An antibody against this site on the SpaA-like prealbumin fold domain-containing protein of Listeria grayi faces a mixed chemical problem. Hydrophobic side chains on β-strands lie among charged residues and exposed backbone, so a binder must cover greasy surface without stranding polar groups. Every structure and binding effect described here is computed, not measured.

Target: MTKGLLPGKYTIIETKAPPGYLRNTTAQNIIITENSLKPLEIVMINKPILGSVELIKKDAAAASKKLKGAEFKLLSKDGKTLKPQLLTDKEGKIIVRDLLPGEYIFKETKAPKGYLLSKVPLAFTIESNQTKTIKLIALNKKIKKKG

Starting antibody Fv: VH: QVQLQQSGPGLVKPSGTLSLTCAVSGASVTSPFWWSWVRQSPGRGLEWIGGIDGDRETLYSPSLKSRVTMSVDQPKNQFSLHLTSVTAADTAVYYCARWTRSDQYWGQGTLVTVSS VL: DIQLTQSPSSLSVSVGDRVTITCRASQAIGLYLAWYQQKPGKAPKLLLYAADILQSGVPSRFSGSGSGTDFTLTISSLQPEDFATYYCQHYDDLIFFGGGTKVEIK

Predicted structure:
Amino acid sequence: MTKGLLPGKYTIIETKAPPGYLRNTTAQNIIITENSLKPLEIVMINKPILGSVELIKKDAAAASKKLKGAEFKLLSKDGKTLKPQLLTDKEGKIIVRDLLPGEYIFKETKAPKGYLLSKVPLAFTIESNQTKTIKLIALNKKIKKKG
Amino acid sequence: QVQLQQSGPGLVKPSGTLSLTCAVSGASVTSPFWWSWVRQSPGRGLEWIGGIDGDRETLYSPSLKSRVTMSVDQPKNQFSLHLTSVTAADTAVYYCARWTRSDQYWGQGTLVTVSS
Amino acid sequence: DIQLTQSPSSLSVSVGDRVTITCRASQAIGLYLAWYQQKPGKAPKLLLYAADILQSGVPSRFSGSGSGTDFTLTISSLQPEDFATYYCQHYDDLIFFGGGTKVEIK
């Protein structure tokens, strides 16, 4: 409610976003007249800051060896499936974008060929102002062969 | 915020059973974490006891396996440790933890003394 | 069973010093090594996993190196809040801890 303003043209801009939101850079122009019978109401919409995560799968014995073909689920902290099938690419990477603030879990569901499945999950947290990508490293151990 | 609150008796008689419970708030005990127990004593240092996952599968330290059981009480959102046939060597501070490779939450610790 | 031997068992150091702690495994463990910090009366806190990956929120003055059997934790410039006991841990199928290294004020 803008009271005490003289009639005329005004521009309203958001100078600071609420915590956890992107600033709305769209200016709104308003006109105040002497015949205004109600307070002027203006609505500005802010979009939340969304986070991202990068998981890299490596050989447990050889840090330079990245592993394609590991399959993961991305889960909420309560175990709800958010992404049911994520596969590491030729660089050993999975990238997930557009995550709301909260805690998340990667659970491996299929190991790369020749590797043992990792049963212990990886957890990470997206903070409300998280603009940098969270990085995680997951390891797989080769299946031991005799011969 | 995830919090782990431990409870259970701090004194256990020799040959008795050590029983501890860890109450979980801010997460579900059925979530796909390992719900783990670790103990610490001056003579033995830090020692992993074992864990139970959200699907009730267990993994126990080989040295304690014959005396250890772990369980989940889903309605109460708790997980528990039972260690039978205790001796003075089992005197330690016991910790529960929510366990992943990259992140962990720990209980406050409970000193359990095994004494007559 | 995997045995982890930490060296030294204790250190007397000053704020600002570079601190190096070593952990030796009784057999090759690849990159399955973590480092923990513990202050008196508190639970251990995870610092690093996979030998050299900092856990979220851990200051960059902490770093890890090594693979196989020989691992090192380094604190590049010790801060007052870094006086604590540090443990290495192997975490493959089973979990084993080192004996600890107490870092105390000189």

Numbering is sequential along each chain. H: and L: mark the antibody's heavy and light chains, and target residues have no prefix.

The first variant is H:Ser102Asn in CDR-H3, where serine hydrogen-bonds to the backbone of Ala123. It scores above the starting design and is kept. Asparagine preserves that bond and adds packing against Leu122, while H:Arg101 gains a hydrogen bond to Ser118 and H:Pro32 loses contact with Leu75. The amide probably fills the space better while still satisfying the strand's backbone.

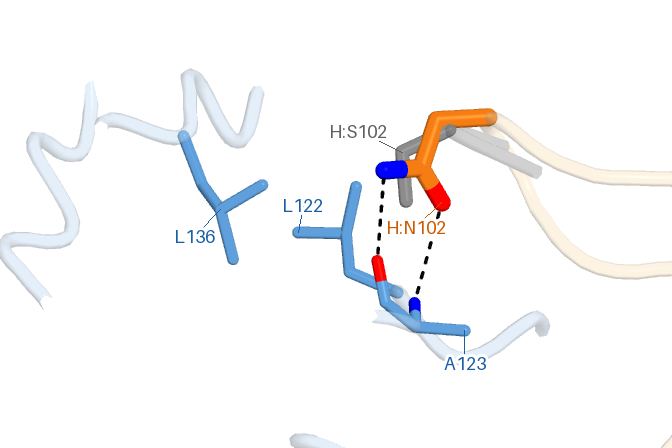
H:Ser102Asn beside Leu122, Ala123 and Leu136, with the old side chain gray, the new one orange and target residues blue. Each close-up shows one of several predicted models, with close polar atoms joined by dashes; the text counts only contacts that most of the models share.

In CDR-H1, H:Ser31Gln lengthens a residue that hydrogen-bonds to the backbone of Lys77. Predicted affinity decreases sharply, so serine stays. Glutamine retains the bond and also rests against Asp78, which leaves the loss unexplained by the contacts.

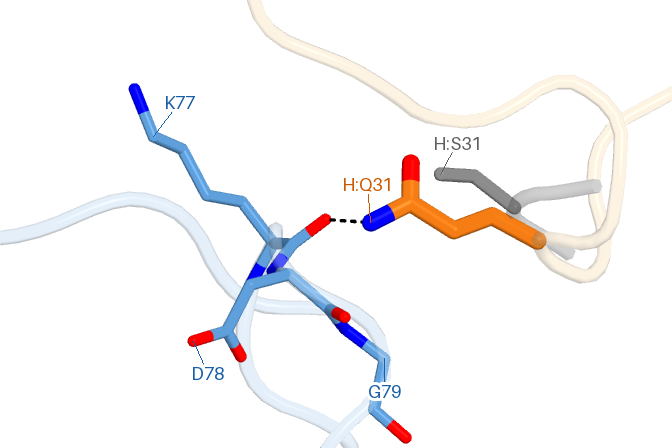
H:Ser31Gln beside Lys77, Asp78 and Gly79.

The next variant combines H:Asp103Ser with L:Tyr32Phe. The CDR-H3 aspartate sits near the like-charged Glu103, and the CDR-L1 tyrosine lies against Ala60 and Leu139, bonding to the latter's backbone. The pair comes out ahead in the prediction, and both are carried forward. Serine only grazes Ala123, while phenylalanine gives up the hydrogen bond but keeps the packing and reaches Lys141. Relief of charge repulsion is a plausible cause, though this variant cannot separate the two substitutions.

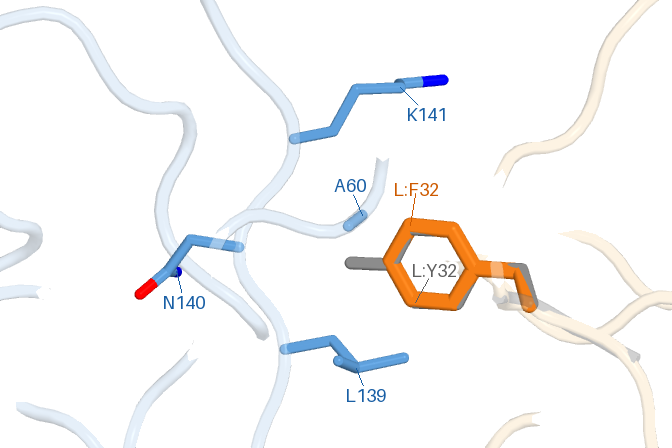
L:Tyr32Phe among Ala60, Leu139, Asn140 and Lys141.

H:Asn102Met replaces the amide that touches Leu122 and bonds to the Ala123 backbone. This variant scores far below the best design so far. Methionine finds no stable contact, and H:Trp34, H:Thr100 and H:Arg101 each lose an interaction. The asparagine's hydrogen bond may therefore help position the surrounding residues.

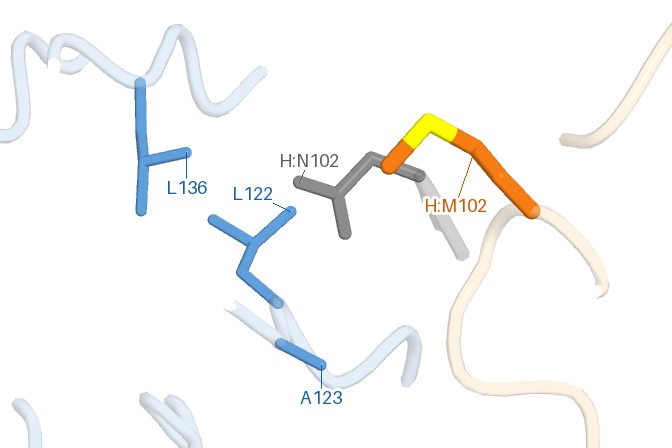
H:Asn102Met near Leu122, Ala123 and Leu136.

H:Trp34Phe alters a CDR-H1 ring that covers Val120 and hydrogen-bonds to the backbone of Lys119. The prediction puts it behind, and tryptophan remains. Phenylalanine still covers Val120, but it has no counterpart to the indole NH, so the missing bond is the likely cost.

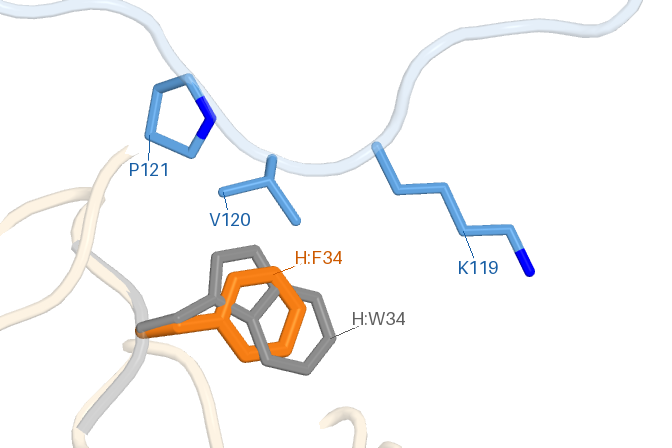
H:Trp34Phe beside Lys119, Val120 and Pro121.

Next door, H:Phe33Tyr adds a hydroxyl to the ring lying against Lys77 and Ile105. Predicted affinity is essentially unchanged, and phenylalanine is retained. Tyrosine touches the same residues, and its hydroxyl appears to find no partner on the target.

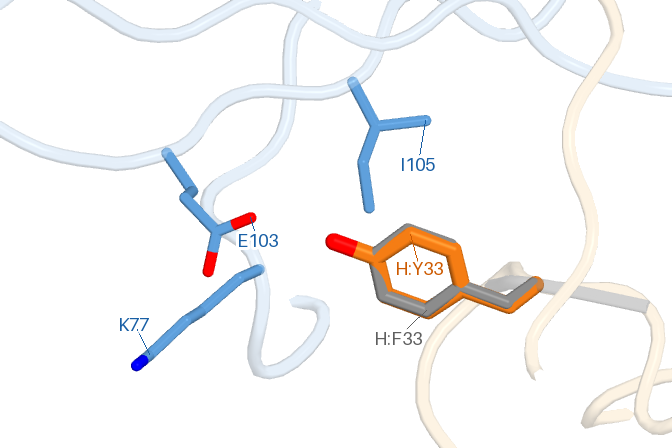
H:Phe33Tyr with Lys77, Glu103 and Ile105.

H:Pro32Met and H:Thr100Val are tried together. The CDR-H1 proline contacts Leu75, Gly79 and Ile105, while the CDR-H3 threonine lies along Pro121, Leu122 and Ala123. The variant comes out far behind in the prediction and is dropped. Its complex cannot be modelled reliably, so there are no new contacts to interpret. Methionine's length or the loss of threonine's hydroxyl could be responsible, but neither is isolated.

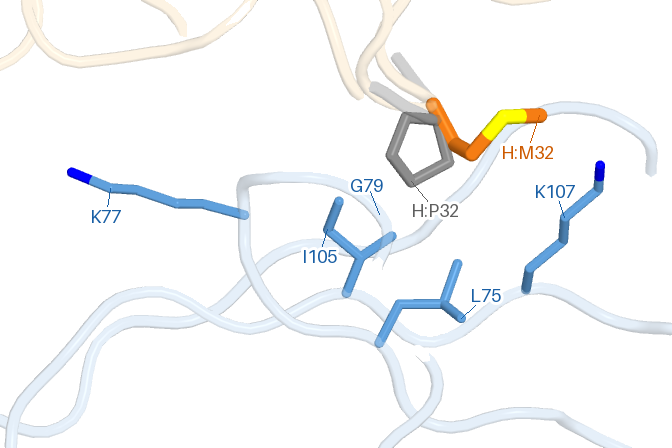
H:Pro32Met near Leu75, Lys77, Gly79, Ile105 and Lys107.

In CDR-L2, L:Ile53Trp puts a large ring where isoleucine meets Ile137. It scores about level with the best design so far and is not adopted. Tryptophan keeps that contact, leans on Lys135 and bonds to its backbone. Extra contacts need not raise predicted affinity, perhaps because accommodating the ring has a cost of its own.

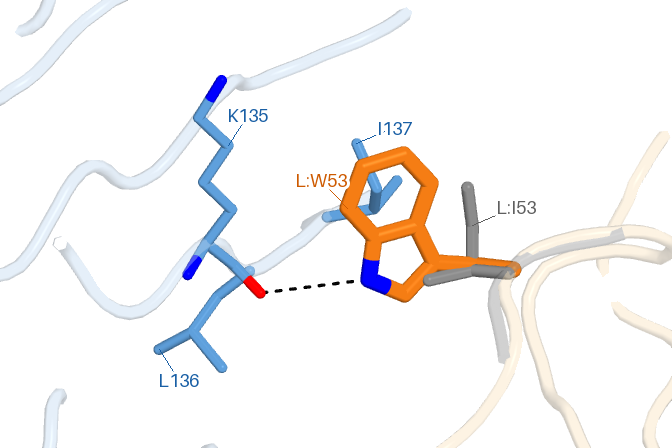
L:Ile53Trp beside Lys135, Leu136 and Ile137.

H:Pro32Gly removes the ring that contacts Leu75, Gly79 and Ile105. Predicted affinity increases, making this the best design so far. Glycine only brushes those residues and Pro121, but H:Arg101 gains a hydrogen bond to the backbone of Val120. A smaller, more flexible residue may let the heavy-chain loops settle more favorably against the target.

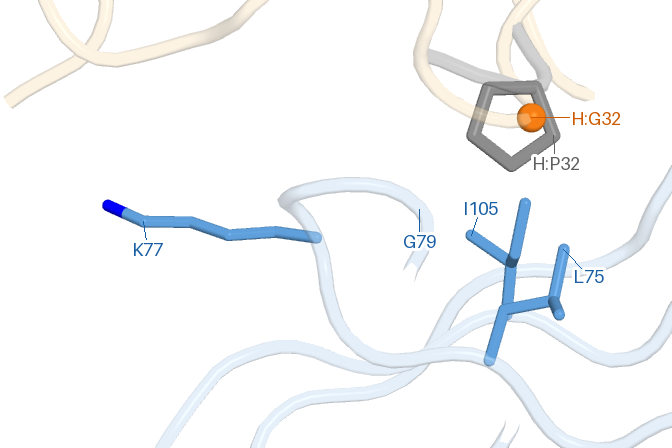
H:Pro32Gly with Leu75, Lys77, Gly79 and Ile105.

L:Ile53Leu moves the branch point of the side chain touching Ile137. The prediction hardly shifts, so isoleucine stays. Leucine makes the same contact, while the framework residue L:Tyr49 trades packing against Ile137 for Leu122. The position seems tolerant of different hydrophobic shapes.

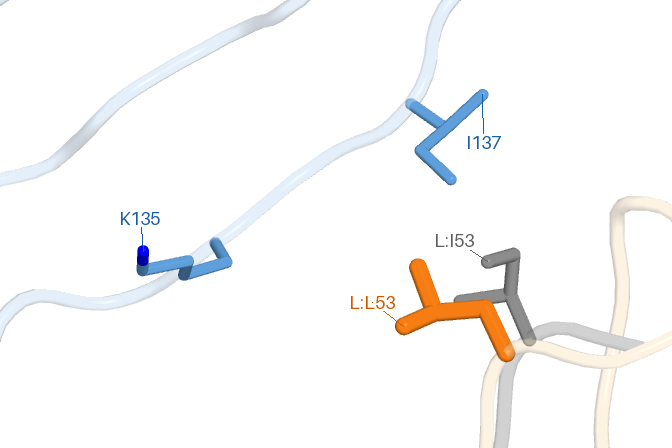
L:Ile53Leu beside Lys135 and Ile137.

H:Asn102Gly deletes the side chain that meets Leu122 and the Ala123 backbone. Predicted affinity decreases steeply, and asparagine is kept. Glycine scarcely reaches Ala123, H:Trp34 and H:Thr100 lose some packing, and the salt bridge from H:Glu57 to Lys119 disappears. A new hydrogen bond between H:Ser103 and Glu103 apparently cannot make up for the missing anchor.

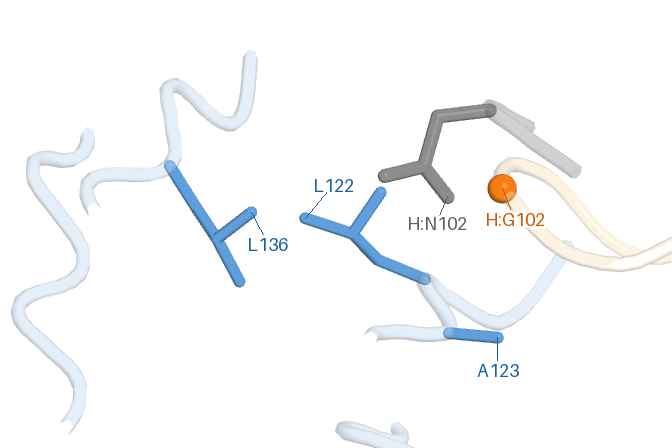
H:Asn102Gly near Leu122, Ala123 and Leu136.

Another variant pairs H:Phe33Asn with L:Asp93Ser. The phenylalanine covers Lys77 and Ile105, and the CDR-L3 aspartate touches Lys119 and bonds to its backbone. Together they score far below the best design so far, and neither is kept. Asparagine makes only glancing contact and serine has no lasting partner, although H:Tyr105 now engages Glu103. Either loss, or both, could explain the decline.

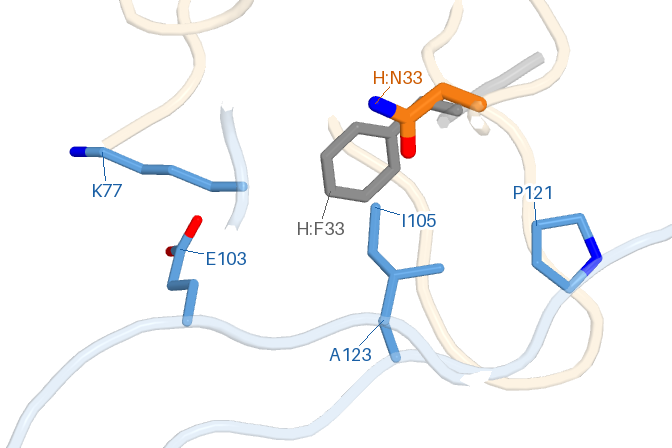
H:Phe33Asn with Lys77, Glu103, Ile105, Pro121 and Ala123.

H:Asn102Phe brings an aromatic ring to the position that engages Leu122 and the Ala123 backbone. It falls far behind in the prediction and is discarded. No dependable binding geometry emerges, but a bulky ring unable to replace the hydrogen bond would fit the pattern seen with methionine and glycine.

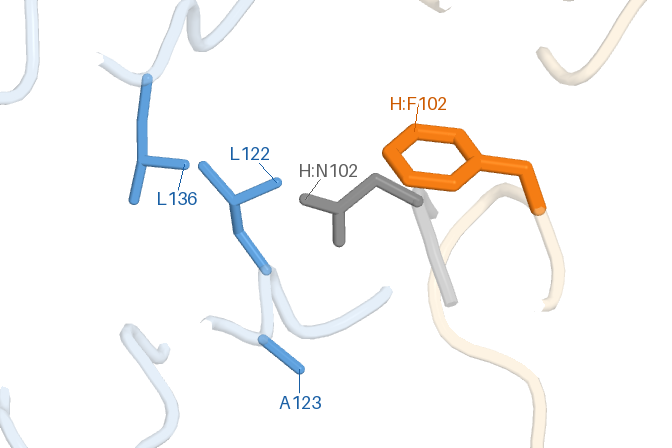
H:Asn102Phe near Leu122, Ala123 and Leu136.

L:Phe32Tyr restores the hydroxyl on the ring lying against Ala60 and Leu139. Predicted affinity stays about the same, and phenylalanine remains. The bond to the Leu139 backbone returns, perhaps only repaying the cost of taking the hydroxyl out of water. This reversal suggests that H:Asp103Ser supplied most of the earlier paired gain.

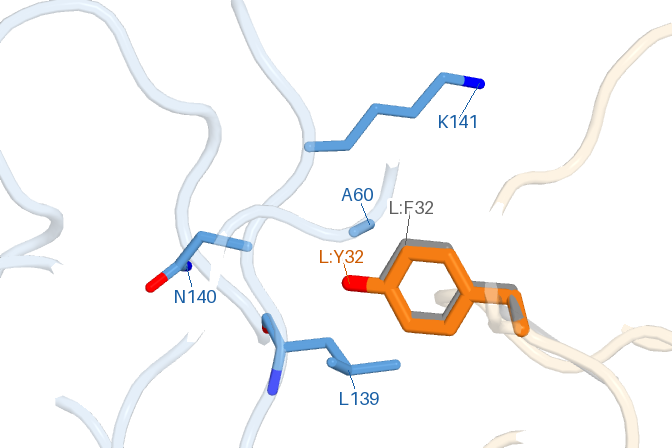
L:Phe32Tyr among Ala60, Leu139, Asn140 and Lys141.

The best design overall carries H:Pro32Gly, H:Ser102Asn, H:Asp103Ser and L:Tyr32Phe. It scores far above the starting design, and its interface is predicted with confidence.

Final design: VH: QVQLQQSGPGLVKPSGTLSLTCAVSGASVTSGFWWSWVRQSPGRGLEWIGGIDGDRETLYSPSLKSRVTMSVDQPKNQFSLHLTSVTAADTAVYYCARWTRNSQYWGQGTLVTVSS VL: DIQLTQSPSSLSVSVGDRVTITCRASQAIGLFLAWYQQKPGKAPKLLLYAADILQSGVPSRFSGSGSGTDFTLTISSLQPEDFATYYCQHYDDLIFFGGGTKVEIK

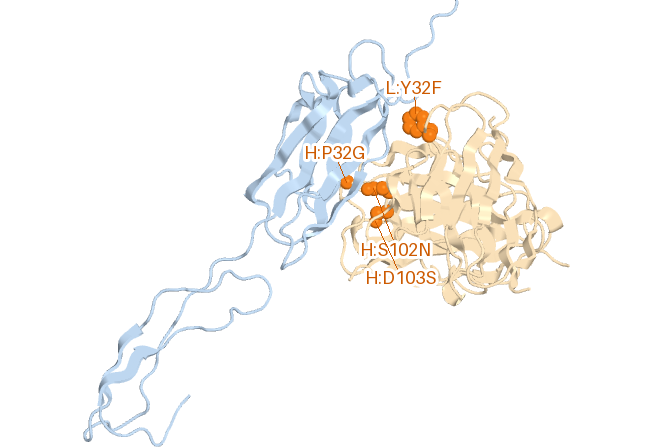
The whole final complex, with the target pale blue, the binder pale orange and side chains that differ from the start as orange spheres.

The predictions favor a binder that hydrogen-bonds to the target's backbone from Lys119 to Ala123 while covering the adjoining side chains. H:Asn102, H:Arg101 and H:Trp34 do this, with H:Thr100 packing alongside. H:102 prefers a compact polar side chain, asparagine over serine, and H:34 prefers a ring that can donate a hydrogen bond.

Around this center, phenylalanine or tyrosine serves at H:33 and L:32, L:Leu31 helps cover Leu139, and L:53 accepts varied hydrophobic residues. Glycine is favored over proline at H:32, and probably a small neutral residue at H:103. Modelled salt bridges join H:Asp55 to Lys107, H:Glu57 to Lys119, H:Arg98 to Glu103 and L:Asp92 to Lys141, though none is tested directly.

The predictions argue against methionine, phenylalanine or glycine at H:102, glutamine at H:31, phenylalanine at H:34 and, by inference, negative charge beside Glu103. They also disfavor H:Pro32Met with H:Thr100Val, and H:Phe33Asn with L:Asp93Ser, each judged only as a pair.